The target was a carboxypeptidase regulatory-like domain-containing protein from Planctomycetaceae.

Target sequence: MFIRKNLVFVLMTLCGLSIGCSQSDTEPAFFADLVIVNGKVTIDGNPVSGATVNFIPADLSQSGGIGTGVTVITGDYDLITPQPGSLESQPKGIVPGSYKVTITKLQMPDGSPVPEGTDDAMAMAMNAREAIPEKYSDPEKTELLVEVDHTSPFVQNFELKRE

Starting minibinder, 80 residues: MPRELLKRRVIRARYKDDPRRSAEQIIEYYDDGTARIIIRRVDADGREYEYVYDDIPRNSPLLRALSNAGILQIYALRRR

Here is the predicted structure of the unmutated complex.
Amino acid sequence: MFIRKNLVFVLMTLCGLSIGCSQSDTEPAFFADLVIVNGKVTIDGNPVSGATVNFIPADLSQSGGIGTGVTVITGDYDLITPQPGSLESQPKGIVPGSYKVTITKLQMPDGSPVPEGTDDAMAMAMNAREAIPEKYSDPEKTELLVEVDHTSPFVQNFELKRE
Amino acid sequence: MPRELLKRRVIRARYKDDPRRSAEQIIEYYDDGTARIIIRRVDADGREYEYVYDDIPRNSPLLRALSNAGILQIYALRRR
């Protein structure tokens, strides 16, 4: 969504940044705080496949950051909290707290899926458009608010309406 | 065999509340069908951070989700 505003056009070459391995900061130890989150997304009762679900902390100073997941063909999703490393090493779940939720699914003008390996900026340049209403897909307009607590796997379903 | 880079995309921003702080996201696509996402940040005191998300299958639905989550983090920090 943010990329759709052409912010990619601003390039600053940051010379001197080491690709070197040494990150000298302390990563937050939030792994002990993670709660498993899963659920199902439907729109007008129909499963939404291939949608990105983002849990955006209301207070971004919290450890953990954004939780993300993608719905499968049945509309089911589960969240990871993205961390450095390979995809298989990503921790499941999110830190308990207050979240704004966005659900996005870009589609090509003919309704087909965006080609594999295409980031949002490329998709928007190919005239892909957001298929999910802005009241769920725009981080500034989303009405989806979730309070994630510490207990059991947290199940969060989203029953969306096109209106 | 070393994988070869096919394509690189870069997004950069400076924080409006403190322009000494900056962030960038780099997405690299490789010939073995994988991608890498790199987040680089610079704090107000000049301290640099680099976070690498590697070995992402290019056809994985999570490639776009991880890229999107990284962009949302950059935008959220800019707006705060």

None of these binders was made or assayed, and all structures and effects on binding are predictions.

The first variant carried Ile27Val, in strand 2 of the binder, and was predicted to bind worse than its parent, the starting design. Ile27 had rested against target Asp119, and with valine the binder could not be placed reliably. Valine keeps the β-branching that suits a strand but is one carbon smaller, so it may have filled this space less well.

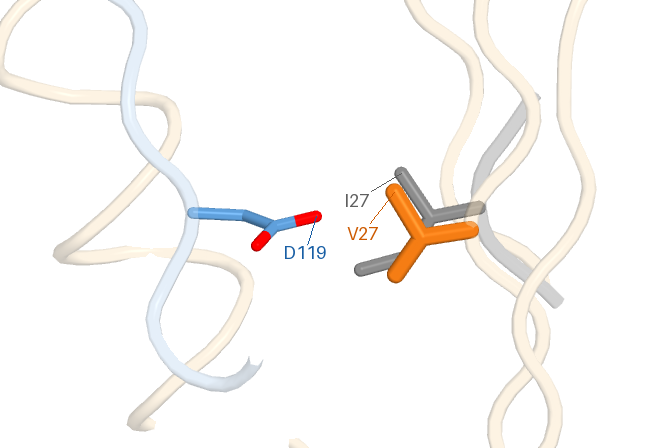
Ile27Val beside target Asp119, with the old side chain in gray, the new one in orange and the target in blue. Dashes in these pictures mark polar contacts in a single prediction; the text goes by what most predictions agree on, which may be fewer bonds.

Glu24Arg in strand 2 and Asn59Asp in a loop together left predicted binding about the same. The binder shifted, but neither side chain at position 24 held a lasting contact, and position 59 only grazed target Glu116 before and after. These charges probably lay too far out to matter, and the parent was kept.

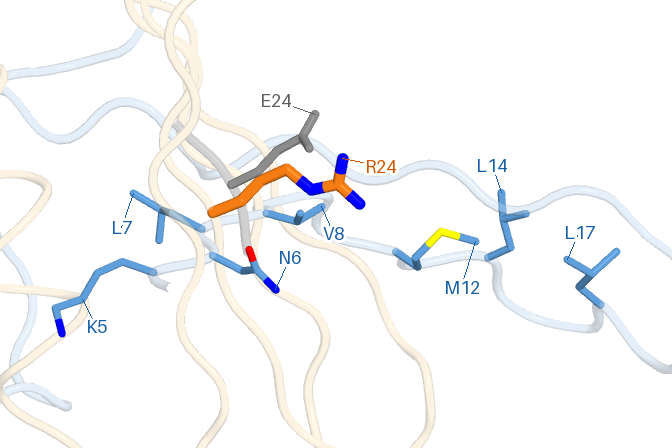
Glu24Arg, shown with target residues including Lys5, Leu7, Met12 and Leu17.

Ala65Val, in the binder's helix, was predicted to weaken binding severely. The alanine methyl group had lightly touched target Thr52, Thr68, Gly69 and Val70, whereas the variant had no credible binding mode. A helix lying this close to the target's strands probably had no room for a branched side chain, and valine also favors helices less than alanine does.

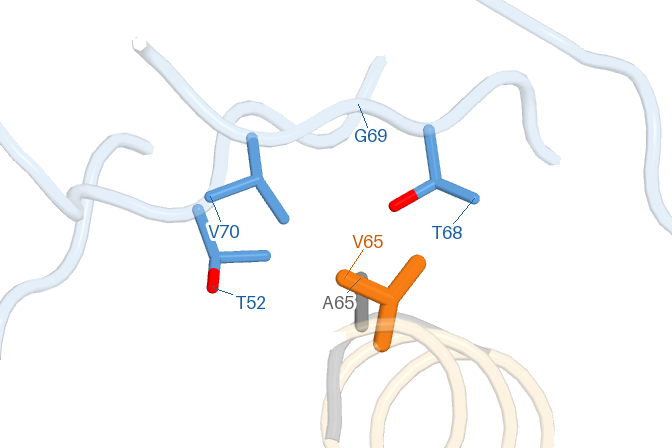
Ala65Val with target Thr52, Thr68, Gly69 and Val70.

Combining Lys7Arg in strand 1, Tyr29Phe in strand 2 and Arg78Gln in the helix was computed to be roughly neutral. Binder Lys7 and Tyr29 had lain against target Met122, and Tyr29 had hydrogen-bonded to target Asp119. In the shifted complex neither replacement kept a stable contact, and position 78 had none in either design. The contacts did not explain why these losses cost so little. The starting design remained the parent.

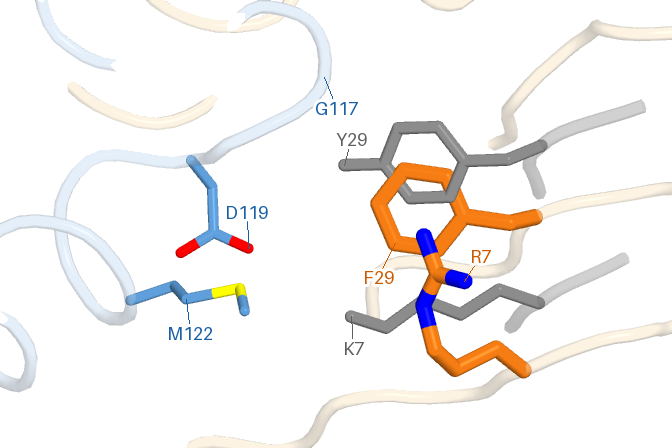
Tyr29Phe and Lys7Arg with target Gly117, Asp119 and Met122.

Arg9Glu in strand 1, paired with the loop substitution Arg58His, was predicted to impair binding. Binder Arg9 had formed a salt bridge with target Asp119 and touched Ala121 and Met122, while binder Arg58 had met target Gly117 through packing and a main-chain hydrogen bond. No dependable complex emerged for the variant. Repulsion between the new glutamate and Asp119 was a plausible cause, although the histidine could have contributed.

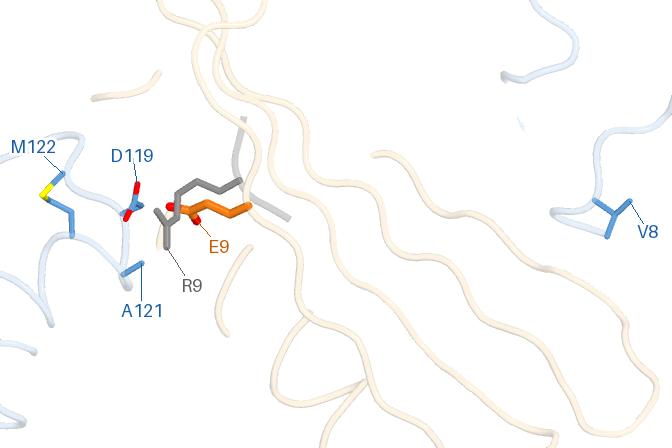
Arg9Glu with target Asp119, Ala121 and Met122.

The next variant joined Ile27Val and Arg58Leu to Leu62Tyr in the helix, and was predicted to strengthen binding. Where binder Leu62 had reached only target Leu87, tyrosine also reached Val70 and Ile80. Binder Val27 still lay against target Asp119, and Leu58 preserved the bond to target Gly117, which used only backbone atoms. As the binder shifted, its Leu63 met target Asp119 and its Ser67 hydrogen-bonded to the backbone of target Asp120.

An aromatic ring spanning a hydrophobic patch offered a likely explanation, but no substitution could be credited separately. Ile27Val had been unfavorable alone, so its cost was either outweighed or dependent on its surroundings. All three substitutions passed into the new parent.

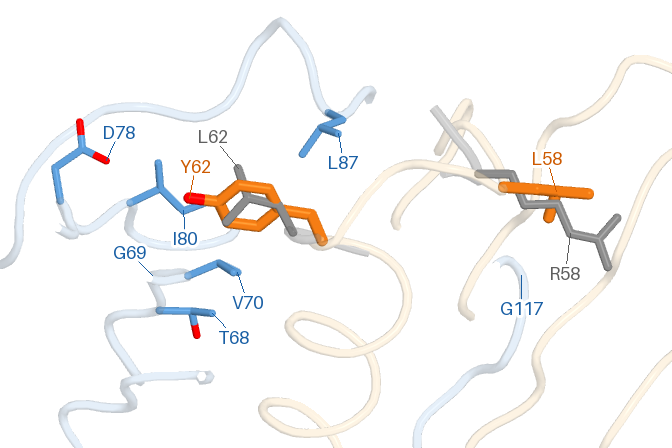
Leu62Tyr and Arg58Leu with target residues including Val70, Ile80, Leu87 and Gly117.

Against this parent, Glu48Trp in strand 4 with Ser67Arg in the helix was computed to be unfavorable. The binder adopted a different orientation, in which Trp48 leaned on target Leu11, whereas glutamate had brushed Met12. Binder Arg67 scarcely reached target Asp120, and the serine's hydrogen bond was gone. A long side chain may have been ill suited to so close an approach, despite its complementary charge, but the two effects were not separated.

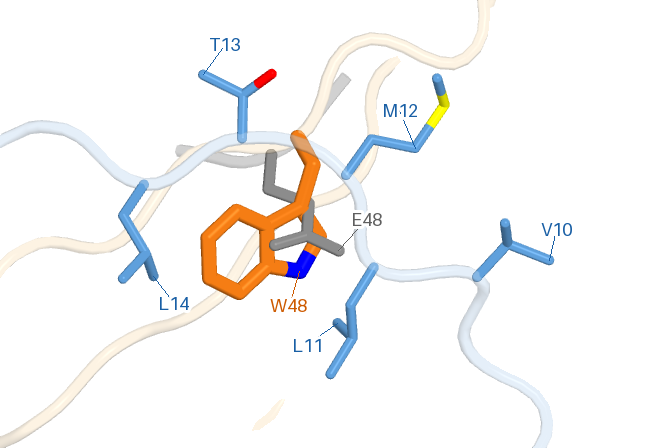
Glu48Trp with target Val10 to Leu14, the parent binder superimposed on the variant's pose.

Arg9Thr and the helix substitution Ala76Met were together predicted to improve binding. In the parent, binder Arg9 had retained only its packing against target Met122. Threonine kept that contact and also lay against target Asp119 and hydrogen-bonded to it, as its short, hydroxyl-bearing side chain allows. Binder Ala76 had hardly reached target Ile56 and Leu60, but the longer, flexible methionine settled against both and against Ile66. The binder shifted, and its Leu63 lost contact with Asp119. Either substitution could have supplied the gain, and both were carried forward.

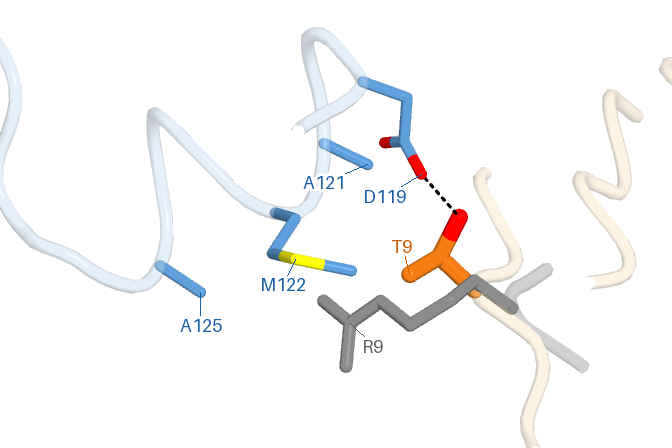
Arg9Thr with target Asp119, Ala121, Met122 and Ala125.

Ile71Val, in the helix, made no appreciable difference to predicted binding. Isoleucine had pressed against target Asp120, while valine only skimmed it and target Met1. Binder Arg64 exchanged its packing on Asp120 for a hydrogen bond to the backbone of target Pro115, and binder Lys7 lost its packing on target Met122. These small changes may have offset one another, and Ile71 was retained.

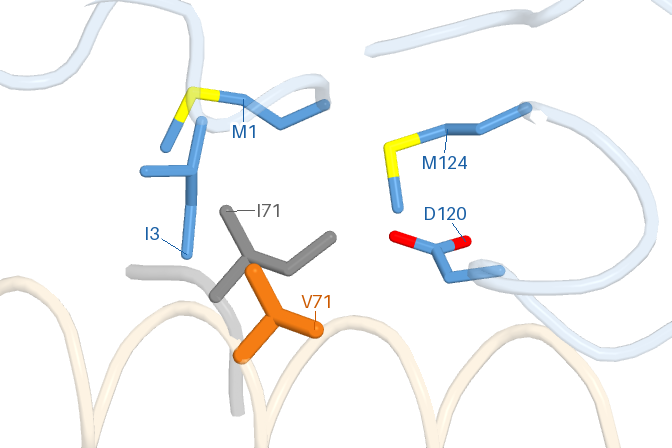
Ile71Val with target Met1, Ile3, Asp120 and Met124.

Val52Glu in strand 4, together with Ala65Glu, was predicted to diminish binding greatly. Binder Val52 had shared a main-chain hydrogen bond with target Gly85, and binder Ala65 had sat against target Thr52. The variant found no well-defined position on the target. Crowding at position 65 would agree with the earlier valine result, although glutamate at binder position 52 might also have unsettled the strand.

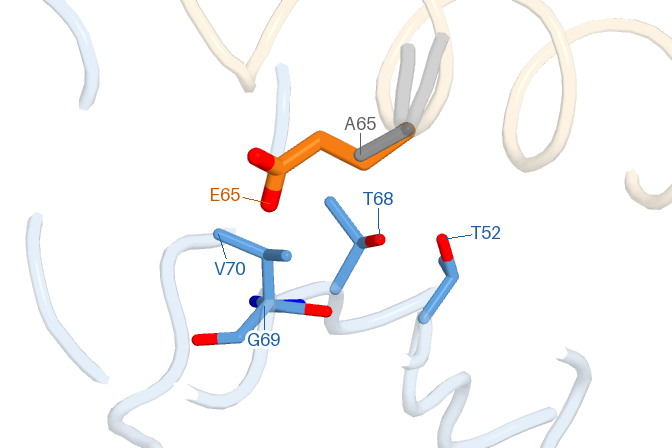
Ala65Glu with target Thr52, Thr68, Gly69 and Val70.

A variant bearing Leu58Ser, Tyr62Asp and Met76Pro was predicted to bind far worse. Binder Ser58 lost the backbone bond to target Gly117, Asp62 kept target Leu87 but gave up Val70 and Ile80, and Pro76 made no lasting contact. In the shifted complex, binder Ser67 also lost its bond to target Asp120. Binder Arg79 moved away from the like charge of target Lys100, but any relief was apparently small beside the loss of hydrophobic packing near both ends of the helix.

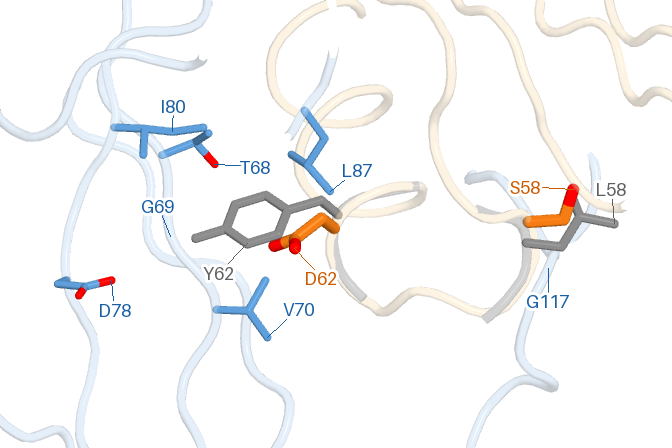
Tyr62Asp and Leu58Ser with target residues including Val70, Asp78, Ile80, Leu87 and Gly117.

Met76Pro alone was computed to be highly unfavorable. Methionine had covered target Ile56, Leu60 and Ile66, and with proline no reliable complex was obtained. Proline lacks both methionine's reach and the amide hydrogen needed within a helix, so it probably disturbed the backbone as well as the packing. It was sufficient for a large predicted loss, though this did not show that Leu58Ser and Tyr62Asp were harmless.

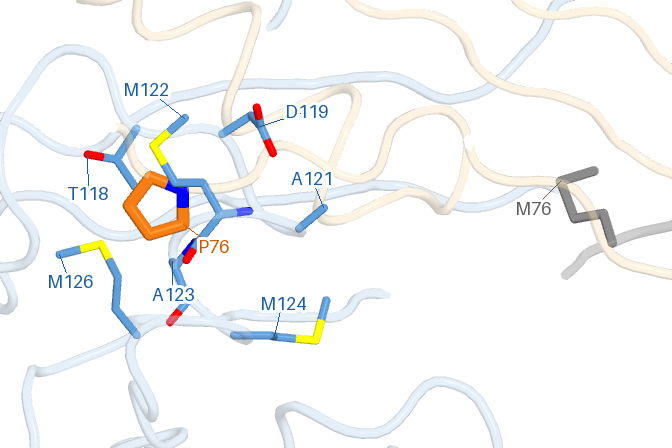
Met76Pro, with the variant superimposed on the parent's pose and target residues including Asp119, Met122, Met124 and Met126.

Tyr29Ile, Tyr53Met in strand 4 and Arg79Lys in the helix were jointly predicted to impair binding severely. Binder Tyr29 had hydrogen-bonded to both the backbone and side chain of target Asp119 while resting on it and on Met122. The variant docked differently, with Ile29 and Lys79 making no steady contact. Binder Tyr53 had lain along target Pro82, Gln83 and Pro84, whereas methionine met Pro84 and Gly85. Aromatic rings pack well against both proline and methionine, so the loss of either tyrosine could have mattered.

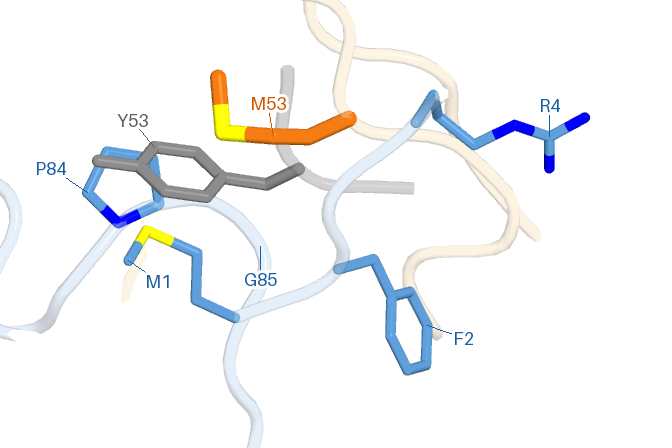
Tyr53Met with target residues including Pro84 and Gly85, the parent binder superimposed on the variant's pose.

The single substitution Tyr29Asp was predicted to weaken binding sharply. It removed the side chain that had engaged target Asp119 and Met122, and the binder's placement became uncertain. Phenylalanine had been tolerated here, albeit with other substitutions in an earlier parent. Loss of the ring, or a negative charge beside Asp119, was therefore a likelier cause than loss of the hydroxyl alone.

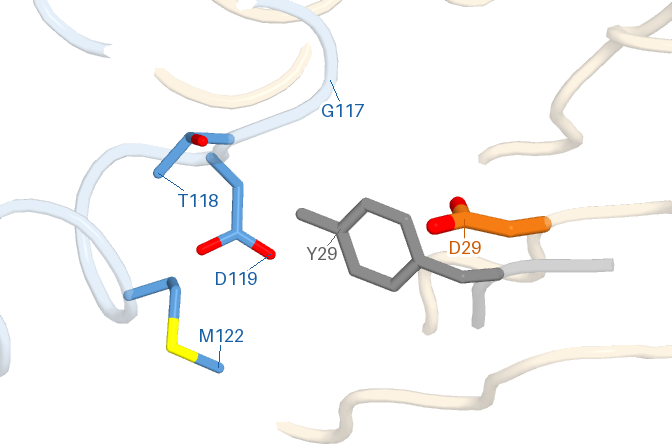
Tyr29Asp with target Gly117, Thr118, Asp119 and Met122.

Asn68Gln, in the middle of the helix, was predicted to boost binding. Asparagine had hydrogen-bonded to target Asn54 and Asp120 and rested against the latter. Glutamine kept these contacts, added a hydrogen bond to target Thr104, and packed against both Thr104 and Thr52. Its extra methylene group apparently carried the same amide farther into this polar site. Nearby, binder Leu63 regained target Asp119, binder Arg64 bonded to the backbone of target Pro115, and binder Ile71 met target Ala121. This variant became the parent.

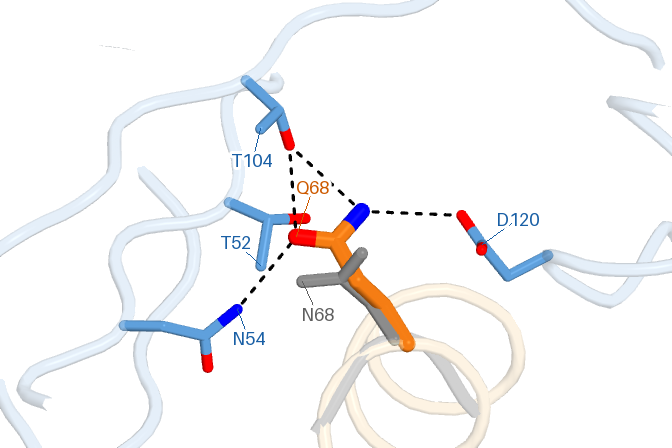
Asn68Gln with target Thr52, Asn54, Thr104 and Asp120.

With Lys7Phe in strand 1, the design was predicted to bind much worse. Lysine had only brushed target Met122, and phenylalanine held no contact in a complex that was now arranged differently. So slight a contact did not explain so large an effect. The earlier tolerance of arginine suggested that this position might prefer a charged, water-compatible side chain.

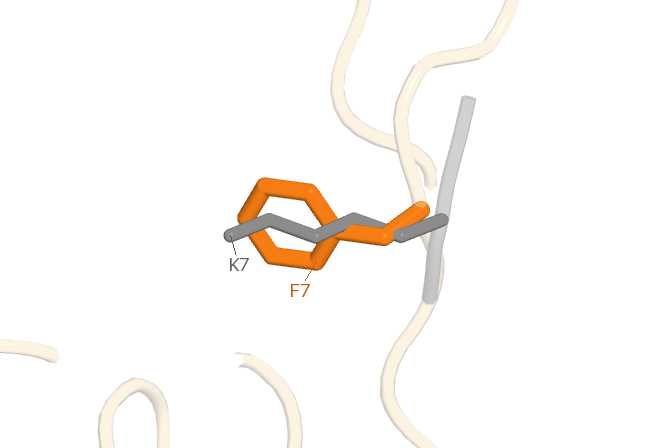
Lys7Phe, with the parent binder superimposed on the variant's pose and no target residue near enough to be drawn.

The best design was thus the Asn68Gln variant, which also carried Arg9Thr, Ile27Val, Arg58Leu, Leu62Tyr and Ala76Met. It was predicted to bind far better than the starting design, and its interface was modelled with confidence.

Final sequence: MPRELLKRTVIRARYKDDPRRSAEQIVEYYDDGTARIIIRRVDADGREYEYVYDDIPLNSPYLRALSQAGILQIYMLRRR

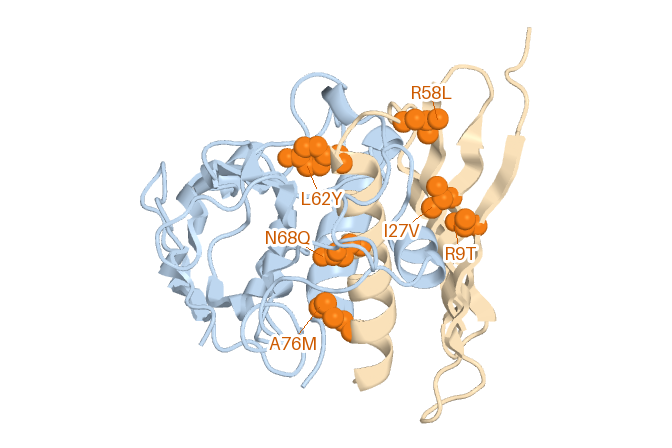
The final complex, with the target in pale blue, the binder in pale orange and the side chains that differ from the start as orange spheres.

Overall, the predictions favored a binder helix with large hydrophobic side chains near its ends and a closely fitted center. Tyr62 covered target Val70, Ile80 and Leu87, and Met76 covered target Ile56 and Ile66, although each had entered alongside other substitutions. Between them, the preferred residues were a small alanine at 65, a serine at 67 bonded to the backbone of target Asp120, and a glutamine at 68 long enough to link target Asn54, Thr104 and Asp120.

On the binder's strands, the favored design offered target Asp119 and Met122 a hydroxyl-bearing threonine at 9 and an aromatic ring at 29, and laid Tyr53 along target Pro82 to Pro84. Main-chain hydrogen bonds tied binder positions 52 and 54 to target Gly85, and position 58 to target Gly117. The predictions disfavored larger residues at 65, proline at 76, aspartate at 29 and phenylalanine at 7. Less directly, since the evidence came from combined substitutions, they also argued against acidic residues at 9 and 62 and arginine at 67.